A tyrosine sits on one of the target's helices, its large ring flanked by a leucine and, one turn along, an aspartate. It belongs to a HicB family antitoxin from a type II toxin-antitoxin system, which here faces a helical minibinder of 72 residues.

Target sequence: MAKYKEFRVVLERQPDDGYAVYVPELPGCISQGDTRAEAMKNIKEAIELYLSDLTKEELGSLRNRVSIATAKVSALA

Starting binder: EESRAELARRIRRLLRAVEDHPSPSDRRVLEAFRRFLEAVENDEENPEENYIILRQLYRSVKAFLRRVKRRA

The two are predicted to dock like this:
């Protein structure tokens, strides 16, 4: 099995049941789709295009600006 | 070759072209693009990174516009 780079994506459901999707680790990498599957297909293509124009150094520089973390809280919402 | 200012102007022109009558969902994506553009333009600390970001933002906006046209 080939190893792939993994990027976290955020899908936001929209009022018309479509999706806006973006990649926090890749600033400005934004797309959308009418379905979840289409949105995932489109953001995958956008990521590939985004990466095709970057050197390793440039990618590292961009990723230093963003980190994603999880917070545990004790309070109920 | 192409300066940051020229790229930013191209991005703004593209975003303006869709702005008049976007769907509610497309409006949210356009706002996200616009906020990213403003943040990059106001960031004077990282000019080389900001050029990279502008280059990628331009490509993302073009891809978005192509998808919007397919739906219209």

All structures and effects here come from computation, and none is an experimental measurement.

The binder's third helix lies along the target's helical face, around that tyrosine, Tyr50, while its second helix meets the target's strands and loops. Mutations are always in the binder. Each mutant is built on the current lead, the best design so far, and compared with it.

## Mutant 1: Asn46Glu

Asn46Glu scores about level with the starting design, which remains the current lead. The loop asparagine only grazes target Arg65. A glutamate could in principle pair with that arginine, but the mutant's placement is too uncertain to tell whether it does.

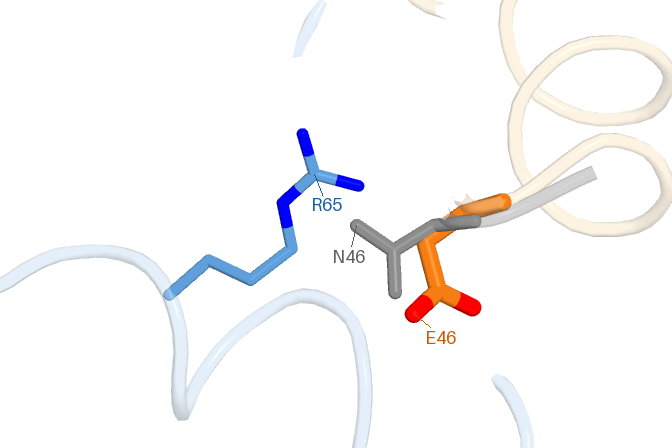
Asn46Glu near target Arg65, with the old side chain in gray, the new one in orange and target residues in blue. Dashes in these pictures mark polar contacts in a single prediction; the text goes by what most predictions agree on, which may be fewer bonds.

## Mutant 2: Arg59Lys and Phe64Tyr

Together, Arg59Lys and Phe64Tyr are predicted to improve binding. In the third helix, lysine keeps the arginine's salt bridge to target Asp53, its hydrogen bonds to Ser52 and the Leu49 backbone, and its packing, while also leaning on Tyr50. Binder Tyr64 rests against target Gln32 as the phenylalanine did, and binder Gln56 gains a hydrogen bond to the target's Tyr50 backbone. Neither mutation can be credited alone, and both enter the current lead.

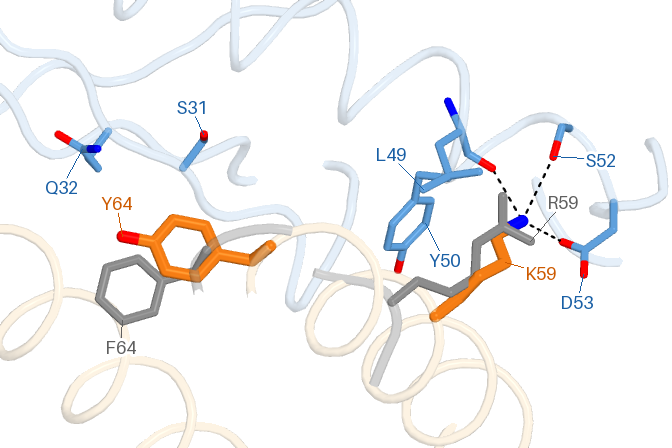
Arg59Lys and Phe64Tyr with target Ser31, Gln32, Leu49, Tyr50, Ser52 and Asp53.

## Mutant 3: Gln56Tyr

Gln56Tyr is predicted to destabilize the complex severely and is dropped. The glutamine, in the third helix, lies against target Tyr50 and Leu54 and hydrogen-bonds to Asp53 and the Tyr50 backbone. With tyrosine, no reliable pose emerges. A rigid ring may simply be too large for this space.

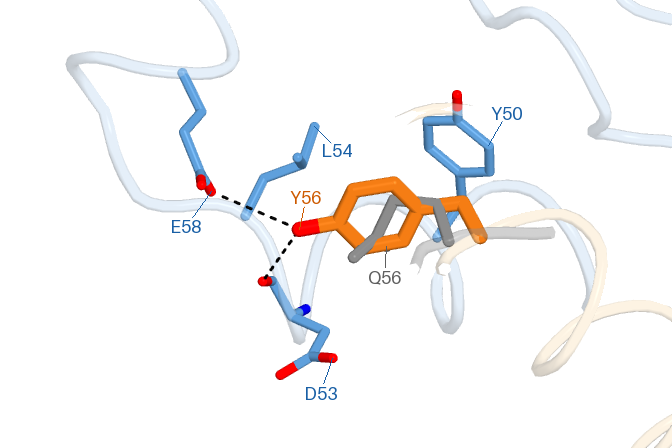
Gln56Tyr among target Tyr50, Asp53, Leu54 and Glu58.

## Mutant 4: Gln56Gly

With Gln56Gly, predicted affinity is higher, and the mutant becomes the current lead. Glycine gives up the glutamine's hydrogen bonds and hardly reaches target Tyr50. In exchange, binder Ile52 packs against target Leu54, and binder Arg55 gains a salt bridge and a backbone hydrogen bond with target Asp53. Binder Lys59 loses its bonds to target Leu49 and Ser52, and binder Asp43 its salt bridge to target Arg65. Glycine usually costs helix stability, so the gain suggests that clearing this space lets the neighbors settle better.

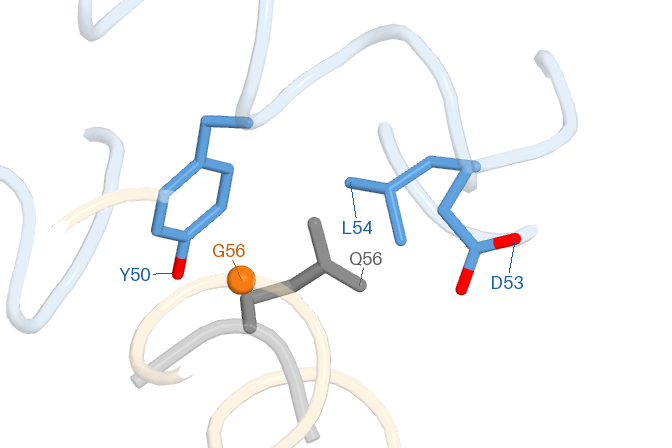
Gln56Gly beside target Tyr50, Asp53 and Leu54.

## Mutant 5: Ile52Arg

Ile52Arg scores far below the current lead and is discarded. The isoleucine, in the third helix, nestles against target Leu54, Glu58 and Leu62. Arginine might seem a partner for that glutamate, but the mutant cannot be placed with confidence. A long, charged side chain probably suits the two leucines poorly.

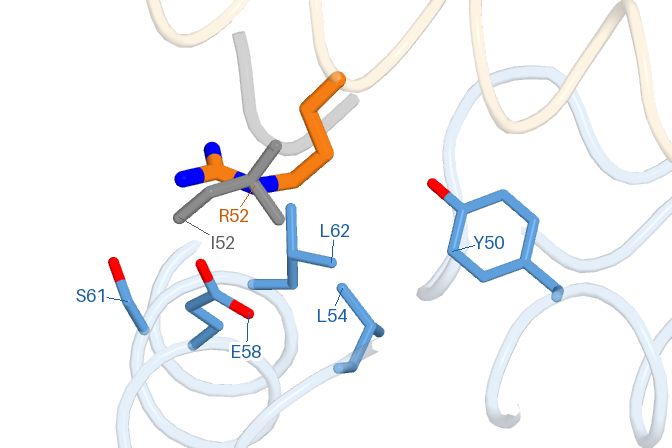
Ile52Arg with target Tyr50, Leu54, Glu58, Ser61 and Leu62.

## Mutant 6: Asp26Pro and Glu49Ser

Combining Asp26Pro with Glu49Ser is predicted to impair binding greatly, so neither is kept. In the third helix, Glu49 forms a salt bridge with target Arg65, packs against it and hydrogen-bonds to Ser61; serine manages only a hydrogen bond to Arg65. In the second helix, both aspartate and proline merely brush the target, although nearby binder Arg28 and Val29 change partners. The lost charge pair is a plausible cause, but proline could also disturb its helix.

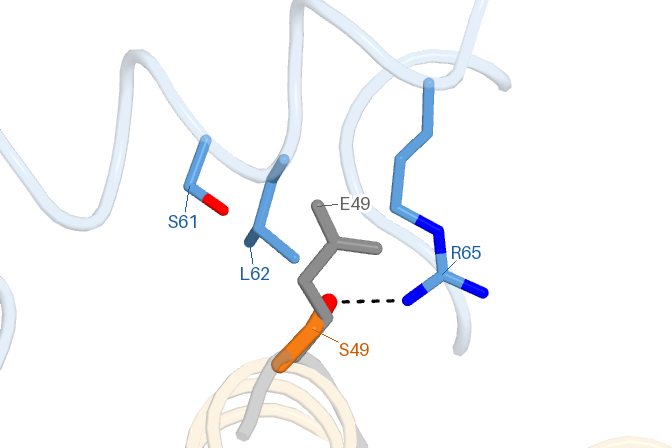
Glu49Ser facing target Ser61, Leu62 and Arg65.

## Mutant 7: Arg71Lys

Arg71Lys leaves predicted affinity essentially unchanged and is not adopted. The arginine, in the binder's tail, makes only glancing contact with target Gln32, whereas lysine forms salt bridges with Asp34 and Glu38. Such pairs may be worth little on a flexible end, where water competes for the charges.

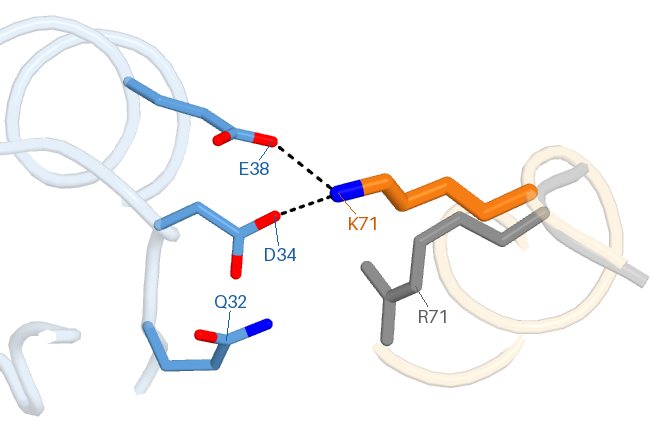
Arg71Lys near target Gln32, Asp34 and Glu38.

## Mutant 8: Ile52Trp

Predicted affinity is lower with Ile52Trp, and isoleucine stays. Tryptophan touches the same target residues, Leu54, Glu58 and Leu62, but its neighbors shift. Binder Ile53 leaves target Leu62 and binder Glu49 loses its bond to target Ser61, while binder Leu57 gains contacts with target Gly28 and Ile30. Taken with the arginine result, this suggests a spot that prefers a compact hydrophobic side chain.

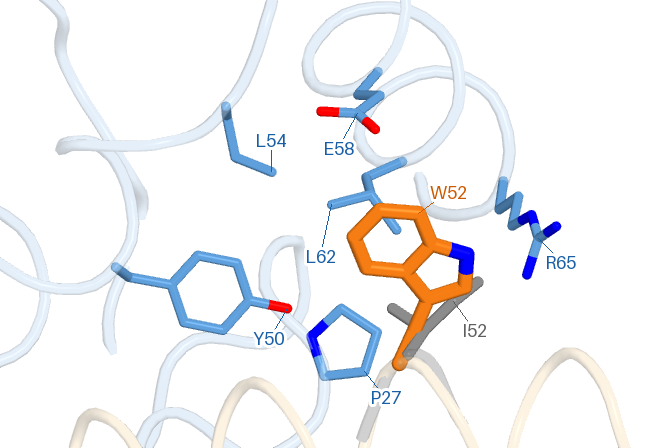
Ile52Trp, with the old binder laid onto the new pose, among target Pro27, Tyr50, Leu54, Glu58, Leu62 and Arg65.

## Mutant 9: Ala32Met

Ala32Met is predicted to stabilize the complex and joins the current lead. From the second helix, alanine scarcely reaches target Ile30. Methionine extends across Ala20, Tyr22 and Ile30, and its flexible, nonpolar chain probably covers strand surface that was left bare. Binder Ser23 and Pro24 also engage target Asp16, and binder Ser25 packs on target Gln14, although binder Arg28 loses its hydrogen bond to that glutamine.

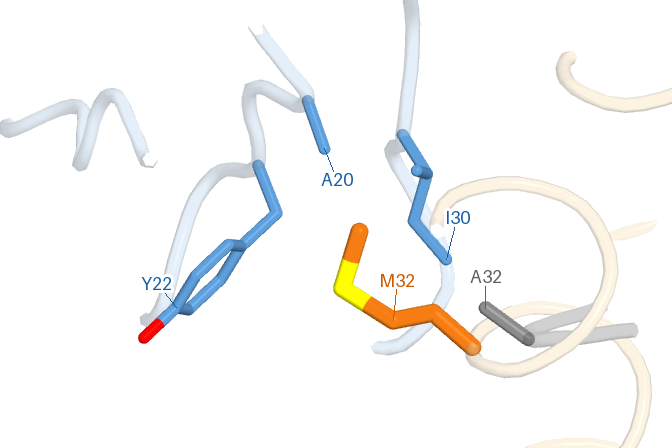
Ala32Met over target Ala20, Tyr22 and Ile30.

## Mutant 10: Ser25Asp

Ser25Asp scores below the current lead and is set aside. Near the start of the second helix, the serine fits against target Gln14 and Gly18 and hydrogen-bonds to Asp16 and Gln32. Aspartate loses these contacts and sits close to target Asp34, a like charge. Binder Ser23 and Pro24 also let go of target Asp16. Repulsion from this acidic patch may loosen the end of the helix.

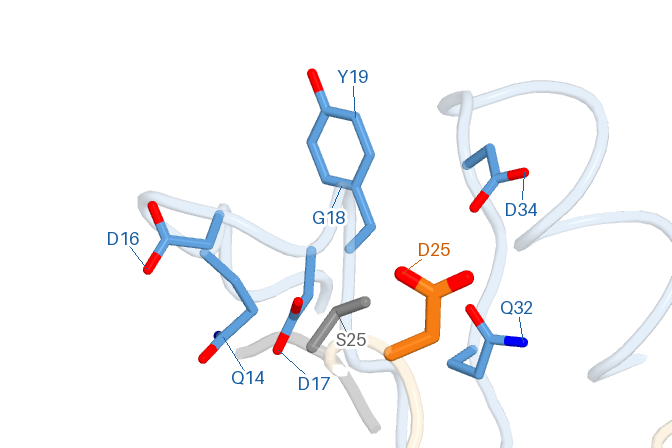
Ser25Asp with target Gln14, Asp16, Asp17, Gly18, Tyr19, Gln32 and Asp34.

## Mutant 11: Ser60Val and Arg67Phe

The pairing of Ser60Val and Arg67Phe, both in the third helix, is predicted to impair binding and is not carried forward. Ser60 hydrogen-bonds to the target backbone at Gly28 and Ile30; valine has no hydroxyl and packs against Ala46 and Tyr50 instead. Arg67 bonds to target Ser31, rests on Asn42 and pairs with Glu45, while phenylalanine finds no lasting contact. Both mutations remove polar interactions, and this mutant cannot separate their costs.

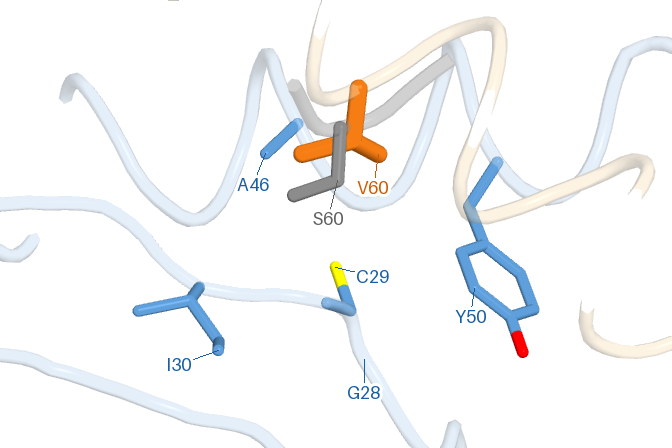
Ser60Val among target Gly28, Cys29, Ile30, Ala46 and Tyr50.

## Mutant 12: Arg67Gln

Arg67Gln scores above the current lead and replaces it. Glutamine gives up the arginine's bond to target Ser31 and its salt bridge, but still rests on Asn42 and hydrogen-bonds to both the Asn42 backbone and Glu45. Binder Arg70 takes over the salt bridge to target Glu45. Binder Lys59 and Ala63 now pack on target Tyr50 and Ala46 respectively, while binder Tyr64 leaves target Gln32. A shorter polar side chain may let the helices sit more snugly.

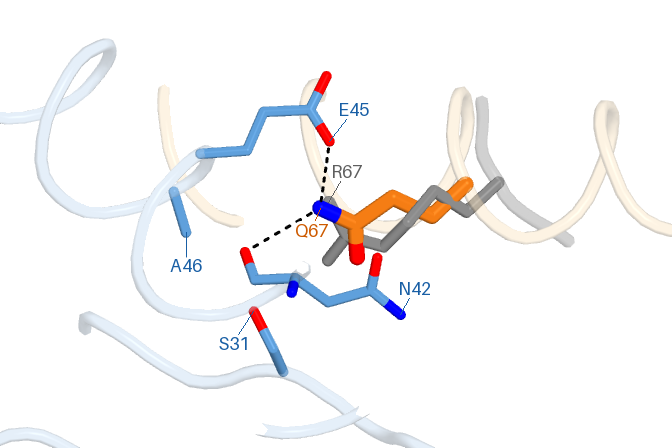
Arg67Gln beside target Ser31, Asn42, Glu45 and Ala46.

## Mutant 13: Leu57Met

Leu57Met scores much the same as the current lead, so leucine stays. Both side chains lean from the third helix onto target Gly28. They are similar in size and nonpolar, and methionine finds no additional partner.

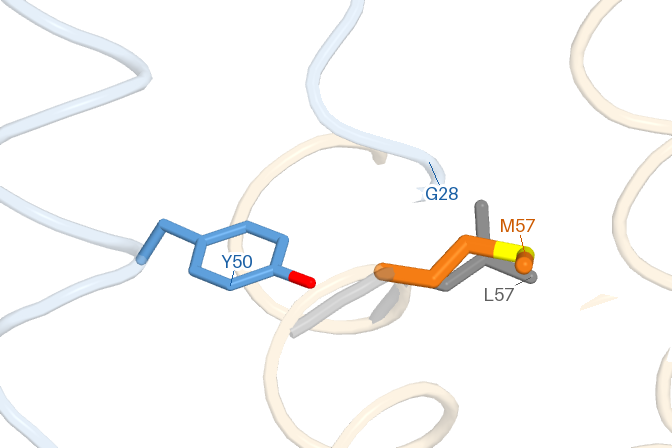
Leu57Met near target Gly28 and Tyr50.

## Mutant 14: Ser60Val

On its own, Ser60Val is predicted to destabilize the complex and is not kept. Valine packs against target Cys29, Ala46 and Tyr50 but forfeits the serine's hydrogen bonds to the Gly28 and Ile30 backbone. Binder Phe36, Lys59 and Ala63 also lose packing. The new hydrophobic contact apparently cannot repay the loss of a small hydroxyl that satisfies the target's backbone.

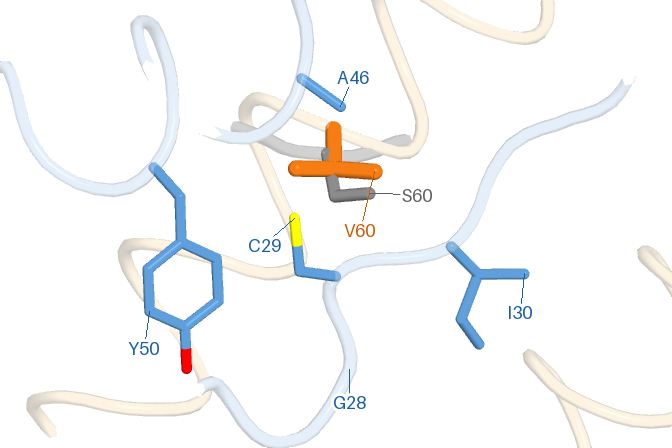
Ser60Val with target Gly28, Cys29, Ile30, Ala46 and Tyr50.

## Mutant 15: Phe33Ile and Arg55Gln

With Phe33Ile and Arg55Gln, predicted affinity is much lower, and the current lead stands. In the second helix, isoleucine still touches target Ile30 as the phenylalanine did. In the third, Arg55 forms salt bridges with target Asp53 and Glu58 and bonds to the Asp53 backbone, whereas glutamine holds on to nothing consistently. The binder shifts position, and its Ser23 and Pro24 release target Asp16. Losing the positive charge is the more visible change, though the smaller side chain at position 33 may contribute.

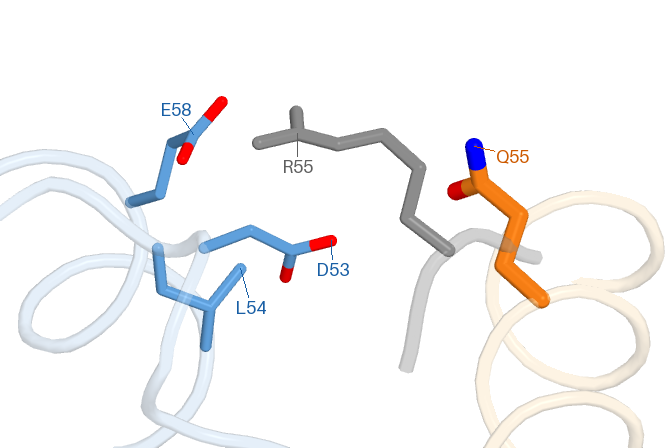
Arg55Gln facing target Asp53, Leu54 and Glu58.

## Mutant 16: Phe36Asp

Phe36Asp makes little difference to predicted binding and is not adopted. The phenylalanine, in the second helix, covers target Pro27, Gly28 and Ile30. Aspartate touches only Gly28 but hydrogen-bonds to its backbone, and binder Met32 gains packing on target Glu12 and Ala20. These gains may offset the missing ring.

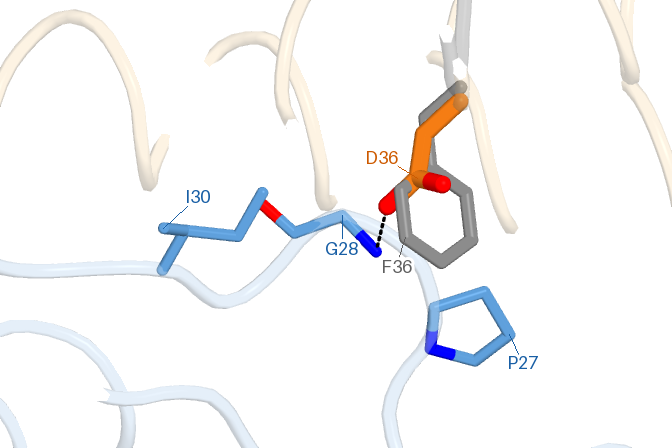
Phe36Asp against target Pro27, Gly28 and Ile30.

## Mutant 17: Lys59Leu

Lys59Leu scores on a par with the current lead, which keeps its lysine. In this lead, the lysine simply packs against target Leu49, Tyr50 and Asp53, and leucine preserves the Leu49 and Asp53 contacts. The hydrocarbon portion seems to matter more here than the charge.

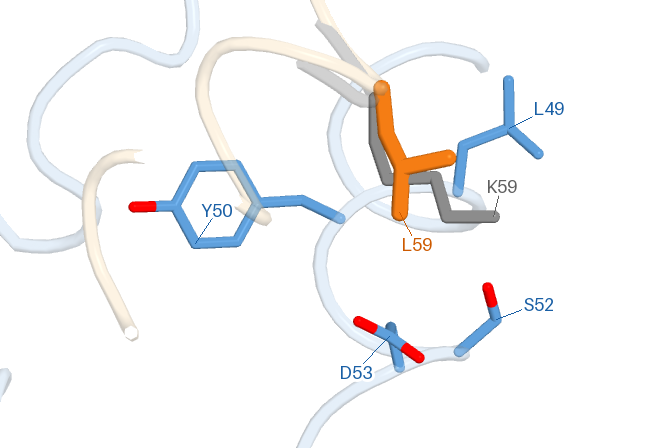
Lys59Leu with target Leu49, Tyr50, Ser52 and Asp53.

## Mutant 18: Ser25Asp and Phe36Asp

Ser25Asp with Phe36Asp leaves predicted affinity about where it was, and neither is retained. Binder Asp25 again loses the serine's hydrogen bonds and lies near like charges, now target Asp16 and Asp34. Binder Asp36 again bonds to the target's Gly28 backbone, while binder Tyr64 and Gln67 pick up target Ser31. Ser25Asp alone scored below an earlier lead, and the contacts do not clearly explain why that penalty is absent here.

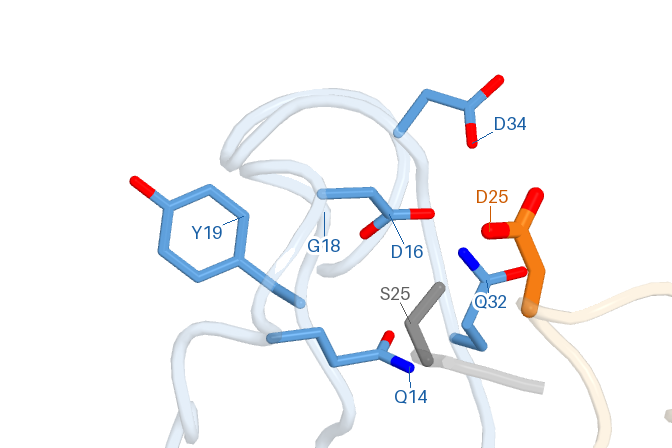
Ser25Asp among target Gln14, Asp16, Gly18, Tyr19, Gln32 and Asp34.

## Mutant 19: Glu2Met and Ala63Leu

Glu2Met and Ala63Leu together have no clear effect on predicted binding, and the current lead is unchanged. Position 2, at the binder's tip, stays off the target with either side chain. In the third helix, leucine extends the alanine's contact with target Ala46 to Glu45 and Leu49. Binder Lys59 gains a salt bridge to target Asp53, but binder Ser60 loses its bond to the target's Ile30 backbone, so the changes may cancel.

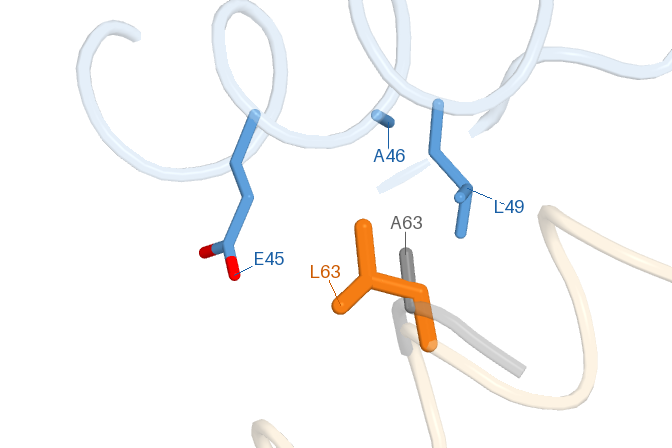
Ala63Leu beside target Glu45, Ala46 and Leu49.

## What the predictions favor

The best design is mutant 12, which carries Ala32Met, Gln56Gly, Arg59Lys, Phe64Tyr and Arg67Gln. It scores far above the starting design, and its interface is modelled with confidence.

Final binder: EESRAELARRIRRLLRAVEDHPSPSDRRVLEMFRRFLEAVENDEENPEENYIILRGLYKSVKAYLRQVKRRA

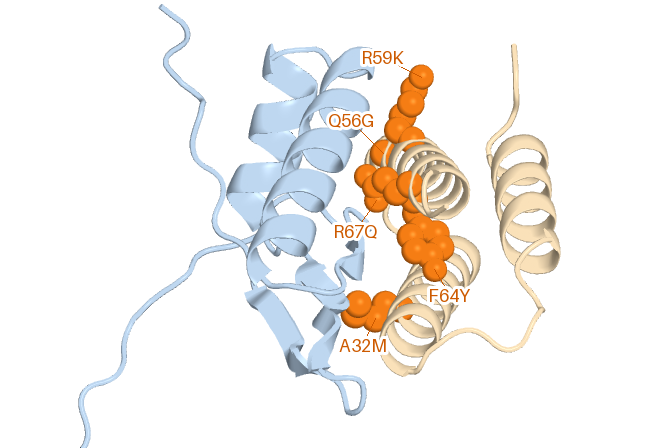
The whole final complex, with the target in pale blue, the binder in pale orange and side chains that differ from the start as orange spheres.

Along the binder's third helix, the predictions favor close fit over bulk: glycine at 56 beside target Tyr50, compact Ile52 against target Leu62, and Ser60 bonding to the target backbone. Glutamine at 67 suits target Asn42 and Glu45, with binder Arg70 supplying the charge. Binder Arg55, facing target Asp53 and Glu58, and binder Glu49, facing target Arg65, look worth preserving, although each was changed only alongside another mutation.

On the second helix, the predictions favor methionine at 32 across the target's strands and, less firmly, a neutral serine at 25 by the acidic patch. Binder positions 36, 57, 59, 63 and 71 tolerate the alternatives tried. The changes to avoid are a large ring at 56, a bulky or positively charged side chain at 52, and trading the hydroxyl at 60 for hydrophobic packing.